Scientist: A phenylalanine stands out just before the twin glycines that end our target, the molybdopterin synthase sulfur carrier subunit from Subtercola. The binder is a nanobody, numbered sequentially rather than by an antibody scheme.

Target: MDARSQAVTEGADGRSRVGVRVRYFAAAKAAAGVAEEVCEVGDGSTIDALLGEAGLGGHPVLGRSTFLVNGVATTDRAHLLRDADQLDVLPPFAGG

Starting nanobody: QVQLQESGGGLVQAGGSLRLSCAASGSIKLIANTGWYRQAPGKEREQVAGINVAGSTNYADSVKGRFTISRDNDTVYLQMNSLKPEDTAVYYCAAEIILESEPSELNQYWGQGTQVTVSS

This is the structural model for those sequences.
């Protein structure tokens, strides 16, 4: 059973609102300004959409990042996110 | 805490093959991005090949089609085929690692290097 509010669960886009836990590493942490946060997005939003909501959509560090979704690696920014997903943002190898 | 140990370097004739290995040891939660770099005398260190946590690879133009990077848990490999004298260099393994003791930190580690010498 859903322990969250039962009143209105839809966002402006007609989708249920979900919380995705985001953890930023290294240069991604510096870009985000926090080590981790909960991002509220529509259910089934992409990683790309989530990063845009977090104000990071055009950030150079994130353009080549790899992601973990619940510990499973992907570089696909079109990957869909669900409630309570854990997203880890791993920037590209700095070199040097 | 973490040690990267290269092996597989040596002397080989042009046209030959070598396989480099890089073993990571320590209390490792995740090896994220890894790569092989090389430095010839009088030159700057350059990336030869990289592989990310998702398995996507990249190569320097000078080695494409001849070198293949792969990874298996805590070990990273570089298969070097059709070797040329200009591939002569010290080869370094590098990795970005999340430690069990510091699960919110991604730190970079380097091996000591292994010599590859290709004779004509």
């Amino acid at each position: 059973m859903d322990a969250r509010s039962q009143a209105v669960t839809e966002g402006a886009d007609g989708r249920s609102r979900v919380g995705v836990r985001v953890r930023y590493f290294a240069a991604a942490k510096a870009a985000a300004g926090v080590a981790e946060e909960v991002c509220e997005v529509g259910d089934g939003s992409t990683i790309d959409a989530l990063l845009g909501e977090a104000g990071l959509g055009g950030h150079p560090v994130l353009g080549r990042s790899t992601f973990l979704v619940n510990g499973v690696a992907t570089t696909d920014r079109a990957h869909l996110l669900r409630d309570a997903d854990q997203l880890d943002v791993l920037p590209p190898f700095a070199g040097g | 805490q973490v040690q990267l140990q290269e092996s597989g370097g040596g002397l080989v004739q042009a046209g030959g093959s070598l396989r480099l290995s890089c073993a990571a040891s320590g209390s490792i939660k995740l090896i994220a991005n890894t790569g092989w770099y090389r430095q010839a005398p009088g030159k700057e260190r350059e990336q030869v090949a990289g592989i990310n946590v998702a398995g996507s690879t990249n190569y320097a133009d000078s080695v494409k089609g001849r070198f293949t990077i792969s990874r298996d848990n805590d070990t990273v490999y570089l298969q070097m085929n059709s070797l040329k004298p200009e591939d002569t260099a010290v080869y370094y393994c590098a990795a970005e690692i999340i430690l069990e003791s510091e699960p919110s930190e991604l730190n970079q580690y380097w091996g000591q290097g292994t010599q590859v010498t290709v004779s004509s």

Colleague: That is target Phe93, initially touched by binder Asn33, Tyr37, Ala94, Glu96 and Gln108. Structures and binding outcomes here are all computed, not measured. Each step changes the template, meaning the best nanobody so far.

Scientist: What happens to affinity with Ser104 to Asp and Glu105 to Leu, in CDR3?

Colleague: Predicted affinity falls. Ser104 only grazes the target, but Glu105 forms a salt bridge with target Lys29, which leucine cannot make. That loss may matter, though the variant has no reliable pose in which to check.

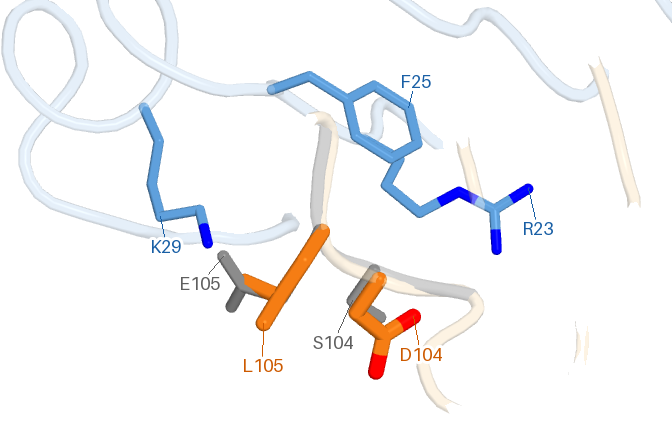
Ser104 to Asp and Glu105 to Leu, overlaid on the template's pose near target Arg23, Phe25 and Lys29, with old side chains gray, new ones orange and target residues blue. Only one of the repeated predictions is pictured each time, with dashes for its possible hydrogen bonds; the text counts only contacts that most of the models share.

Scientist: Is Ala54 to Gly, with Ser104 to Pro, deleterious?

Colleague: Yes, in the prediction. Ala54 in CDR2 rests against target Thr74. Glycine removes its methyl group, while proline constrains the CDR3 backbone. Either could hurt, and no dependable pose emerges.

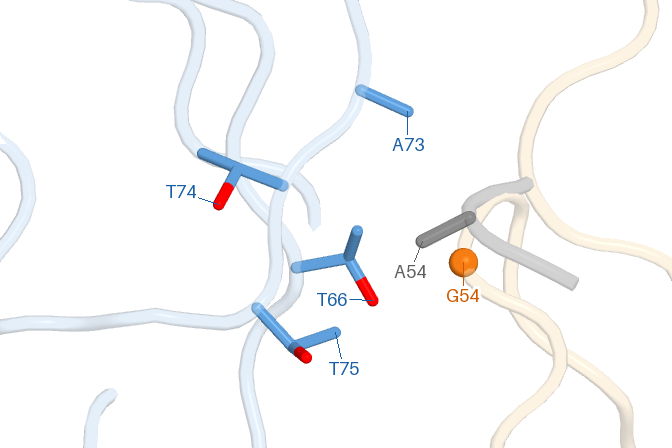
Ala54 to Gly beside target Thr66, Ala73, Thr74 and Thr75.

Scientist: Would Asn33 to Met with Leu106 to Met be preferred over the template?

Colleague: No, the template is predicted to bind better. Asn33 in CDR1 hydrogen-bonds to the backbone of target Pro91, and Leu106 in CDR3 leans on target Phe25. Methionine is a poor substitute for that hydrogen bond and floppier than leucine, but the uncertain pose leaves the cause open.

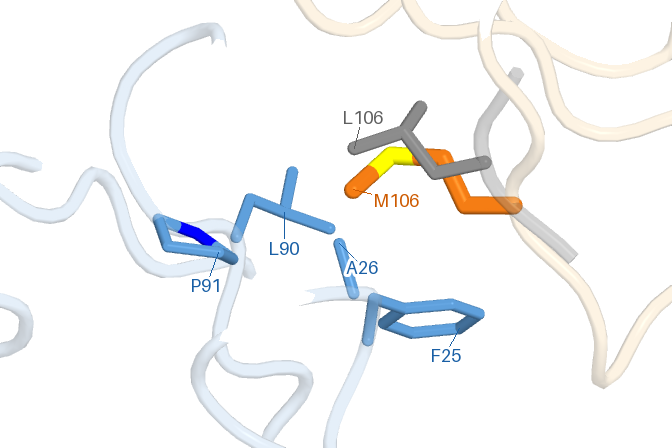
Leu106 to Met beside target Phe25, Ala26, Leu90 and Pro91.

Scientist: Does Glu96 to Tyr reduce binding?

Colleague: Yes, predicted binding drops. Glu96 in CDR3 lies against target Phe93. A second ring might seem a natural partner, but the variant finds no convincing placement, perhaps because tyrosine is too bulky here.

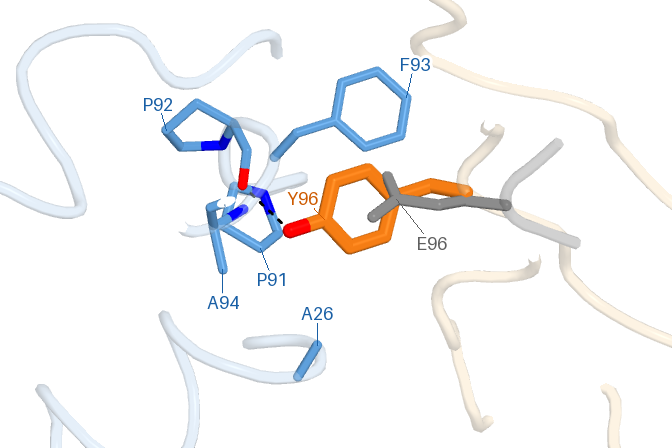
Glu96 to Tyr near target Pro91, Pro92 and Phe93.

Scientist: With Pro103 to Trp and Ser104 to Trp, would binding suffer?

Colleague: Yes, it is expected to. Both CDR3 residues only brush target Phe25, with Ser104 also near target Arg23 and Lys29. Large rings and the loss of proline may disturb the loop, though no trustworthy pose confirms that.

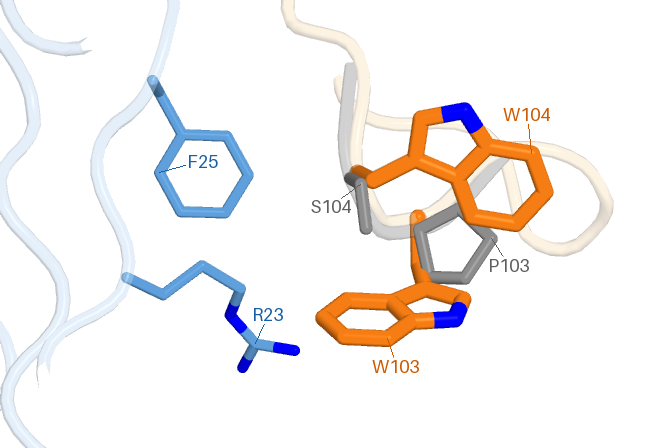
Pro103 to Trp and Ser104 to Trp, overlaid on the template's pose near target Arg23 and Phe25.

Scientist: How does affinity respond to Ala54 to Leu?

Colleague: Predicted affinity declines, and the pose is uncertain. Alanine's contact with target Thr74 may leave little room for a branched side chain.

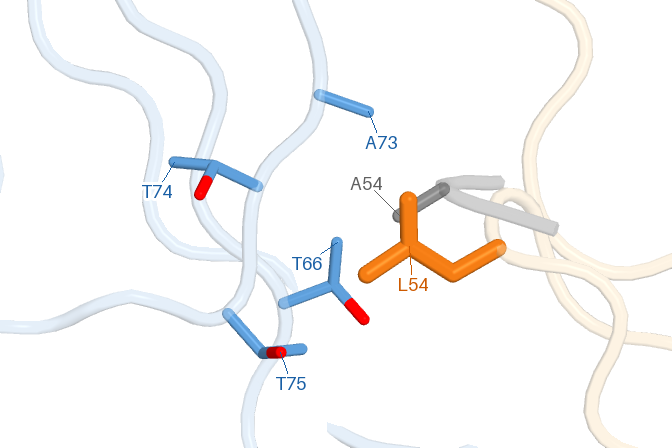
Ala54 to Leu beside target Thr66, Ala73, Thr74 and Thr75.

Scientist: Is Leu30 to Trp, with Glu96 to Asp, harmful?

Colleague: Yes, as modelled. Leu30 in CDR1 skims target Leu68 and Leu90, and Glu96 meets target Phe93. One side chain grows and the other shortens, and without a credible pose neither can be singled out.

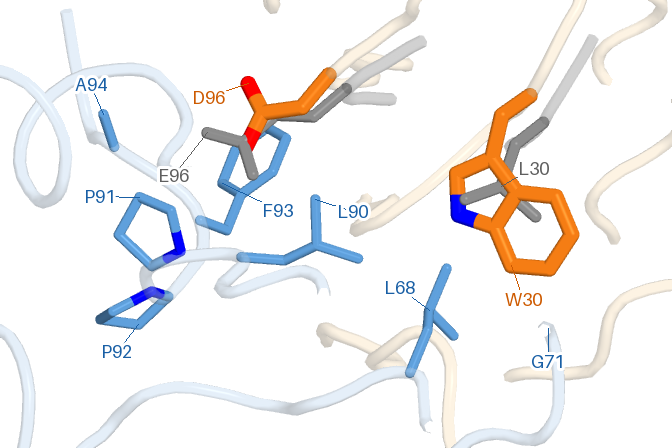
Leu30 to Trp and Glu96 to Asp near target Leu68, Leu90 and Phe93.

Scientist: Would Ala95 to Trp with Leu106 to Tyr, both in CDR3, be preferred?

Colleague: Yes, it is predicted to bind far better, and becomes the template. Where leucine rested on target Phe25, Tyr106 also reaches Leu90, Pro91 and Phe93 and hydrogen-bonds to the Pro91 backbone. A ring with a hydroxyl plausibly suits this greasy patch with its exposed backbone. Ala95 grazed target Phe93 and Trp95 makes no lasting contact, but it could act indirectly, so credit stays with the pair.

The nanobody also shifts. Its Leu30, Ala32 and Asn58 now meet target Leu68, Thr66 and Arg64, respectively. Binder Asn33 leaves target Pro91 and Phe93, and binder Asn52 loses its hydrogen bond to target Thr66.

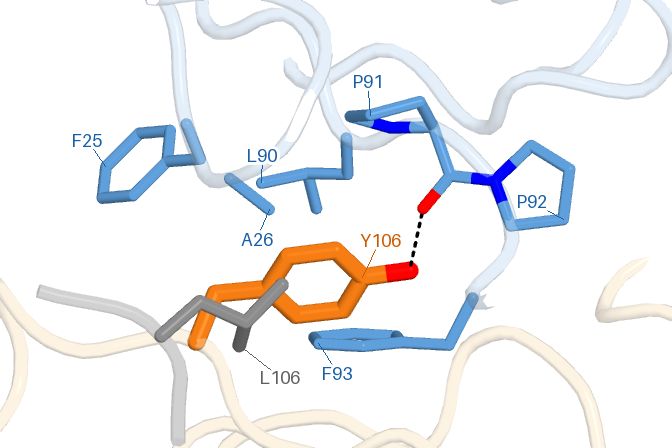
Leu106 to Tyr among target Phe25, Leu90, Pro91 and Phe93.

Scientist: Does Ile98 to Val reduce binding?

Colleague: Yes, sharply, in the prediction. Ile98 in CDR3 now sits against target Leu90. Valine is just one carbon smaller, yet no reliable pose remains, suggesting that isoleucine's reach matters.

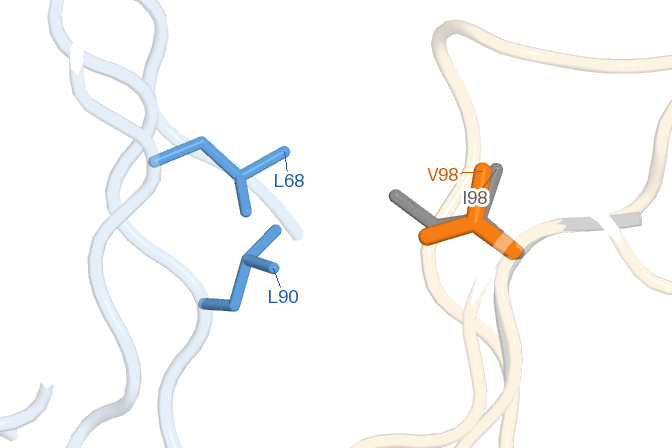
Ile98 to Val, overlaid on the template's pose near target Leu68 and Leu90.

Scientist: Would binding suffer with Asn52 to Trp?

Colleague: Yes, predicted binding suffers badly. Asn52 in CDR2 only brushes target Thr75. The variant has no settled placement; this polar edge may not accommodate a large ring.

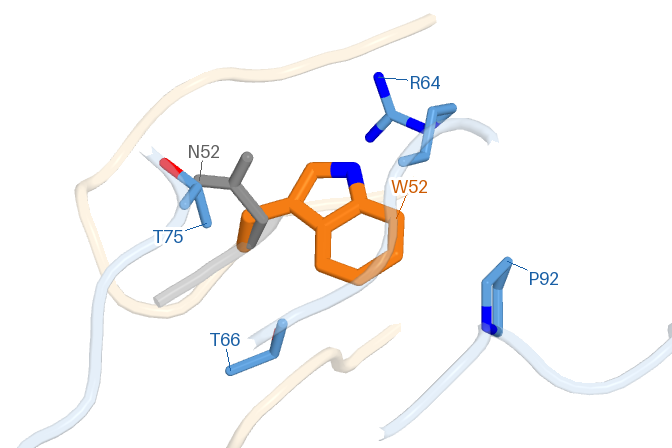
Asn52 to Trp, overlaid on the template's pose near target Arg64, Thr66 and Thr75.

Scientist: What do Ile98 to Asp and Tyr106 to Asn do to affinity?

Colleague: Predicted affinity falls steeply, with no dependable pose. Both original residues cover target Leu90, and Tyr106 spans the neighboring rings. Small polar replacements probably cover that hydrophobic surface poorly.

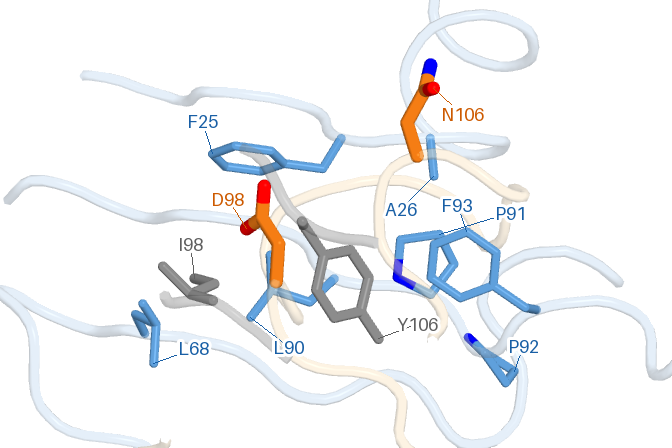
Ile98 to Asp and Tyr106 to Asn, overlaid on the template's pose near target Phe25, Leu90 and Phe93.

Scientist: Is Tyr106 to Leu, with Asn107 to Tyr, deleterious?

Colleague: Yes, strongly so in the model. Leu106 keeps only target Phe25. Asn107 grazed target Phe93, and Tyr107 makes no stable contact. The nanobody slips toward its starting contacts, with its Asn33 on target Phe93 and its Asn52 bonded to target Thr66. Apparently neither the neighboring tyrosine nor the retained Trp95 replaces Tyr106.

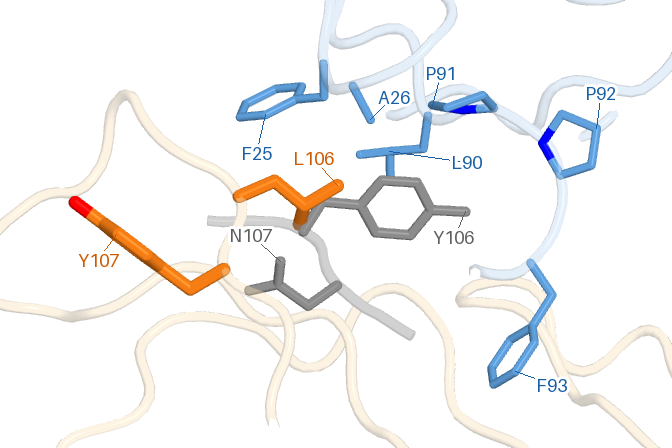
Tyr106 to Leu and Asn107 to Tyr near target Phe25, Pro91 and Phe93.

Scientist: Would Asn52 to Asp be preferred over the template?

Colleague: Yes, it is predicted to bind better and is carried forward. The glancing touch on target Thr75 becomes proper packing. Aspartate keeps asparagine's size, and its charge may suit nearby target Arg64, although no salt bridge appears.

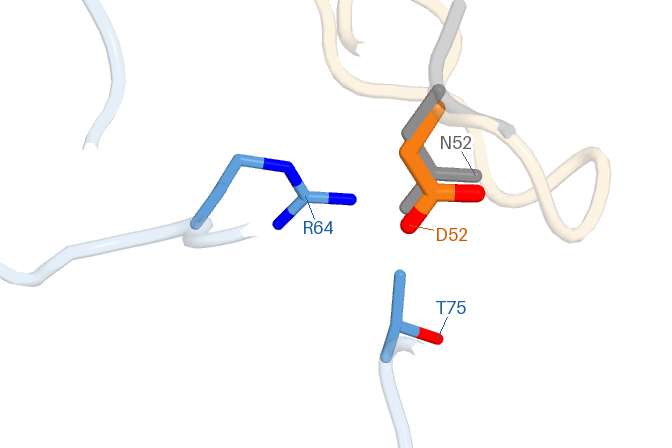
Asn52 to Asp beside target Arg64 and Thr75.

Scientist: Does Gly50 to Asn, with Glu96 to Asp, reduce binding?

Colleague: No, predicted binding increases, and both enter the template. Gly50 in CDR2 had no stable contact, while Asn50 just reaches target Arg64. Asp96 gives up glutamate's contact with target Pro92 but still touches Phe93 and hydrogen-bonds to its backbone.

Binder Asn33 trades a hydrogen bond to the target Arg64 backbone for packing on Pro92. Binder Ala54 gains target Thr75, and Tyr106 gains target Ala26. The fit may be snugger overall, but neither change is isolated. Asp96 lost earlier alongside Trp30 on another template, so context matters.

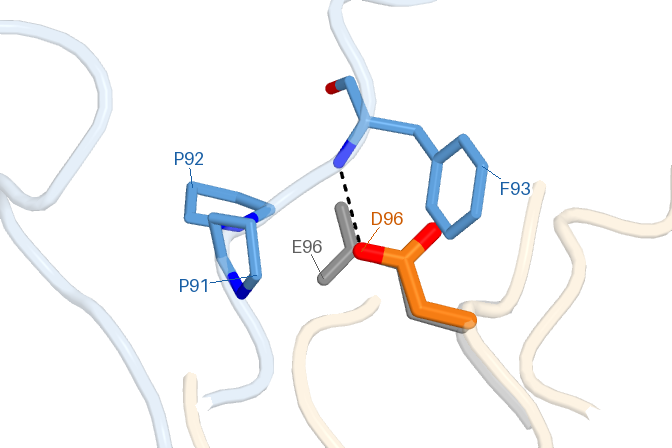
Glu96 to Asp beside target Pro91, Pro92 and Phe93.

Scientist: Would binding suffer with Ser56 to Leu?

Colleague: Yes, it is expected to weaken. Ser56 in CDR2 hydrogen-bonds through its backbone to target Arg64, whereas Leu56 hardly reaches it. Leucine has the same backbone atoms, so its bulk presumably disturbs their placement.

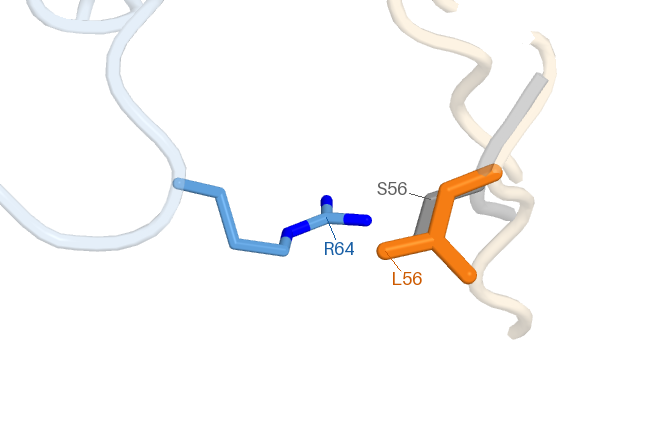
Ser56 to Leu beside target Arg64.

Scientist: How does affinity change with Ala32 to Val and Asp96 to Val?

Colleague: Predicted affinity drops a long way. Position 32 in CDR1 loses target Thr66. Val96 still touches target Phe93, but its side chain cannot hydrogen-bond, and the bond to that backbone disappears. The nanobody shifts, its framework Tyr37 leaving target Gly95 and its Lys29 approaching the like-charged target Arg23. Either change could be responsible.

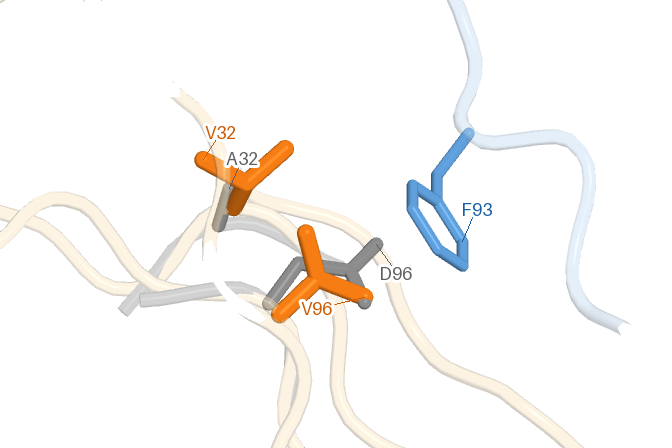
Ala32 to Val and Asp96 to Val, with target Phe93 and the old binder overlaid on the new pose.

Scientist: Is Tyr106 to Met deleterious?

Colleague: Yes, the predicted loss is large. Methionine still touches target Phe25, Leu90 and Pro91, but loses Ala26, Phe93 and the backbone hydrogen bond. The pose moves, pulling binder Ala32 off target Thr66 and binder Ala54 off target Thr75. This single change shows that tyrosine matters, probably through its ring and hydroxyl together.

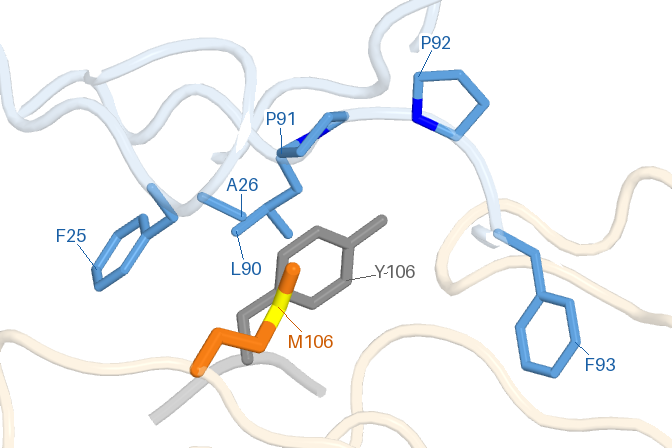
Tyr106 to Met among target Phe25, Leu90, Pro91 and Phe93.

Scientist: Would Leu30 to Thr with Ala54 to Ile be preferred?

Colleague: No, the template is predicted to bind far better. Thr30 still meets target Leu68, Ile54 loosens alanine's contact with target Thr75, and binder Val53 gains target Ala73. Such modest differences do not explain so large a loss.

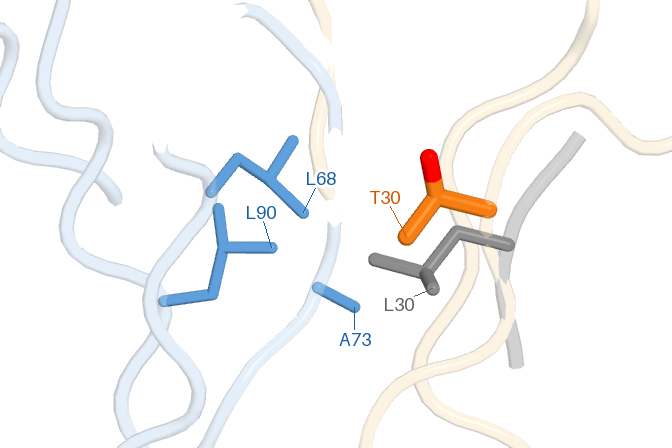
Leu30 to Thr beside target Leu68, Ala73 and Leu90.

Scientist: Which design comes out best?

Colleague: The one carrying Gly50 to Asn, Asn52 to Asp, Ala95 to Trp, Glu96 to Asp and Leu106 to Tyr. It has a confidently modelled interface and is predicted to bind far better than the start.

Final nanobody: QVQLQESGGGLVQAGGSLRLSCAASGSIKLIANTGWYRQAPGKEREQVANIDVAGSTNYADSVKGRFTISRDNDTVYLQMNSLKPEDTAVYYCAWDIILESEPSEYNQYWGQGTQVTVSS

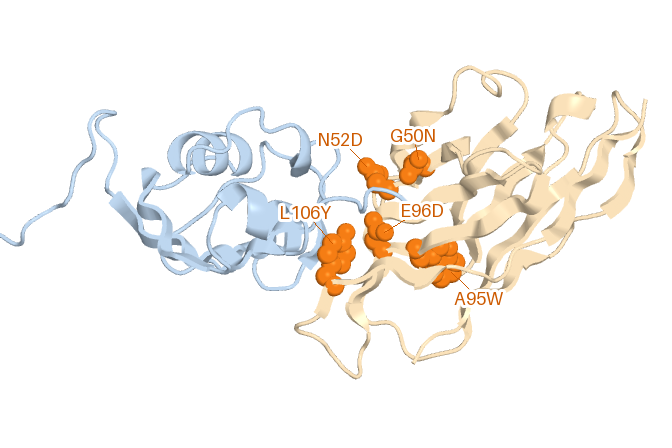
The whole final complex, with the target pale blue, the binder pale orange and side chains that differ from the start as orange spheres.

Scientist: So what does this target want from a binder?

Colleague: The predictions favor covering the hydrophobic patch of target Phe25, Leu90, Pro91 and Phe93 while hydrogen-bonding to its exposed backbone. On the binder, that means tyrosine at 106, isoleucine at 98 and an acidic side chain at 96, with Gln108 also on target Phe93 and framework Tyr37 and Trp110 against target Gly95.

Along target Arg64, Thr66 and Thr75, they favor compact binder residues: Asp52, Ala54 and Ser56. Ala32 and Leu30, which meets target Leu68, look worth keeping, though they were only changed in pairs. The predictions argue against bulk at 52, 54 or 56, shortening Ile98, and trading Tyr106 for a side chain that is merely greasy.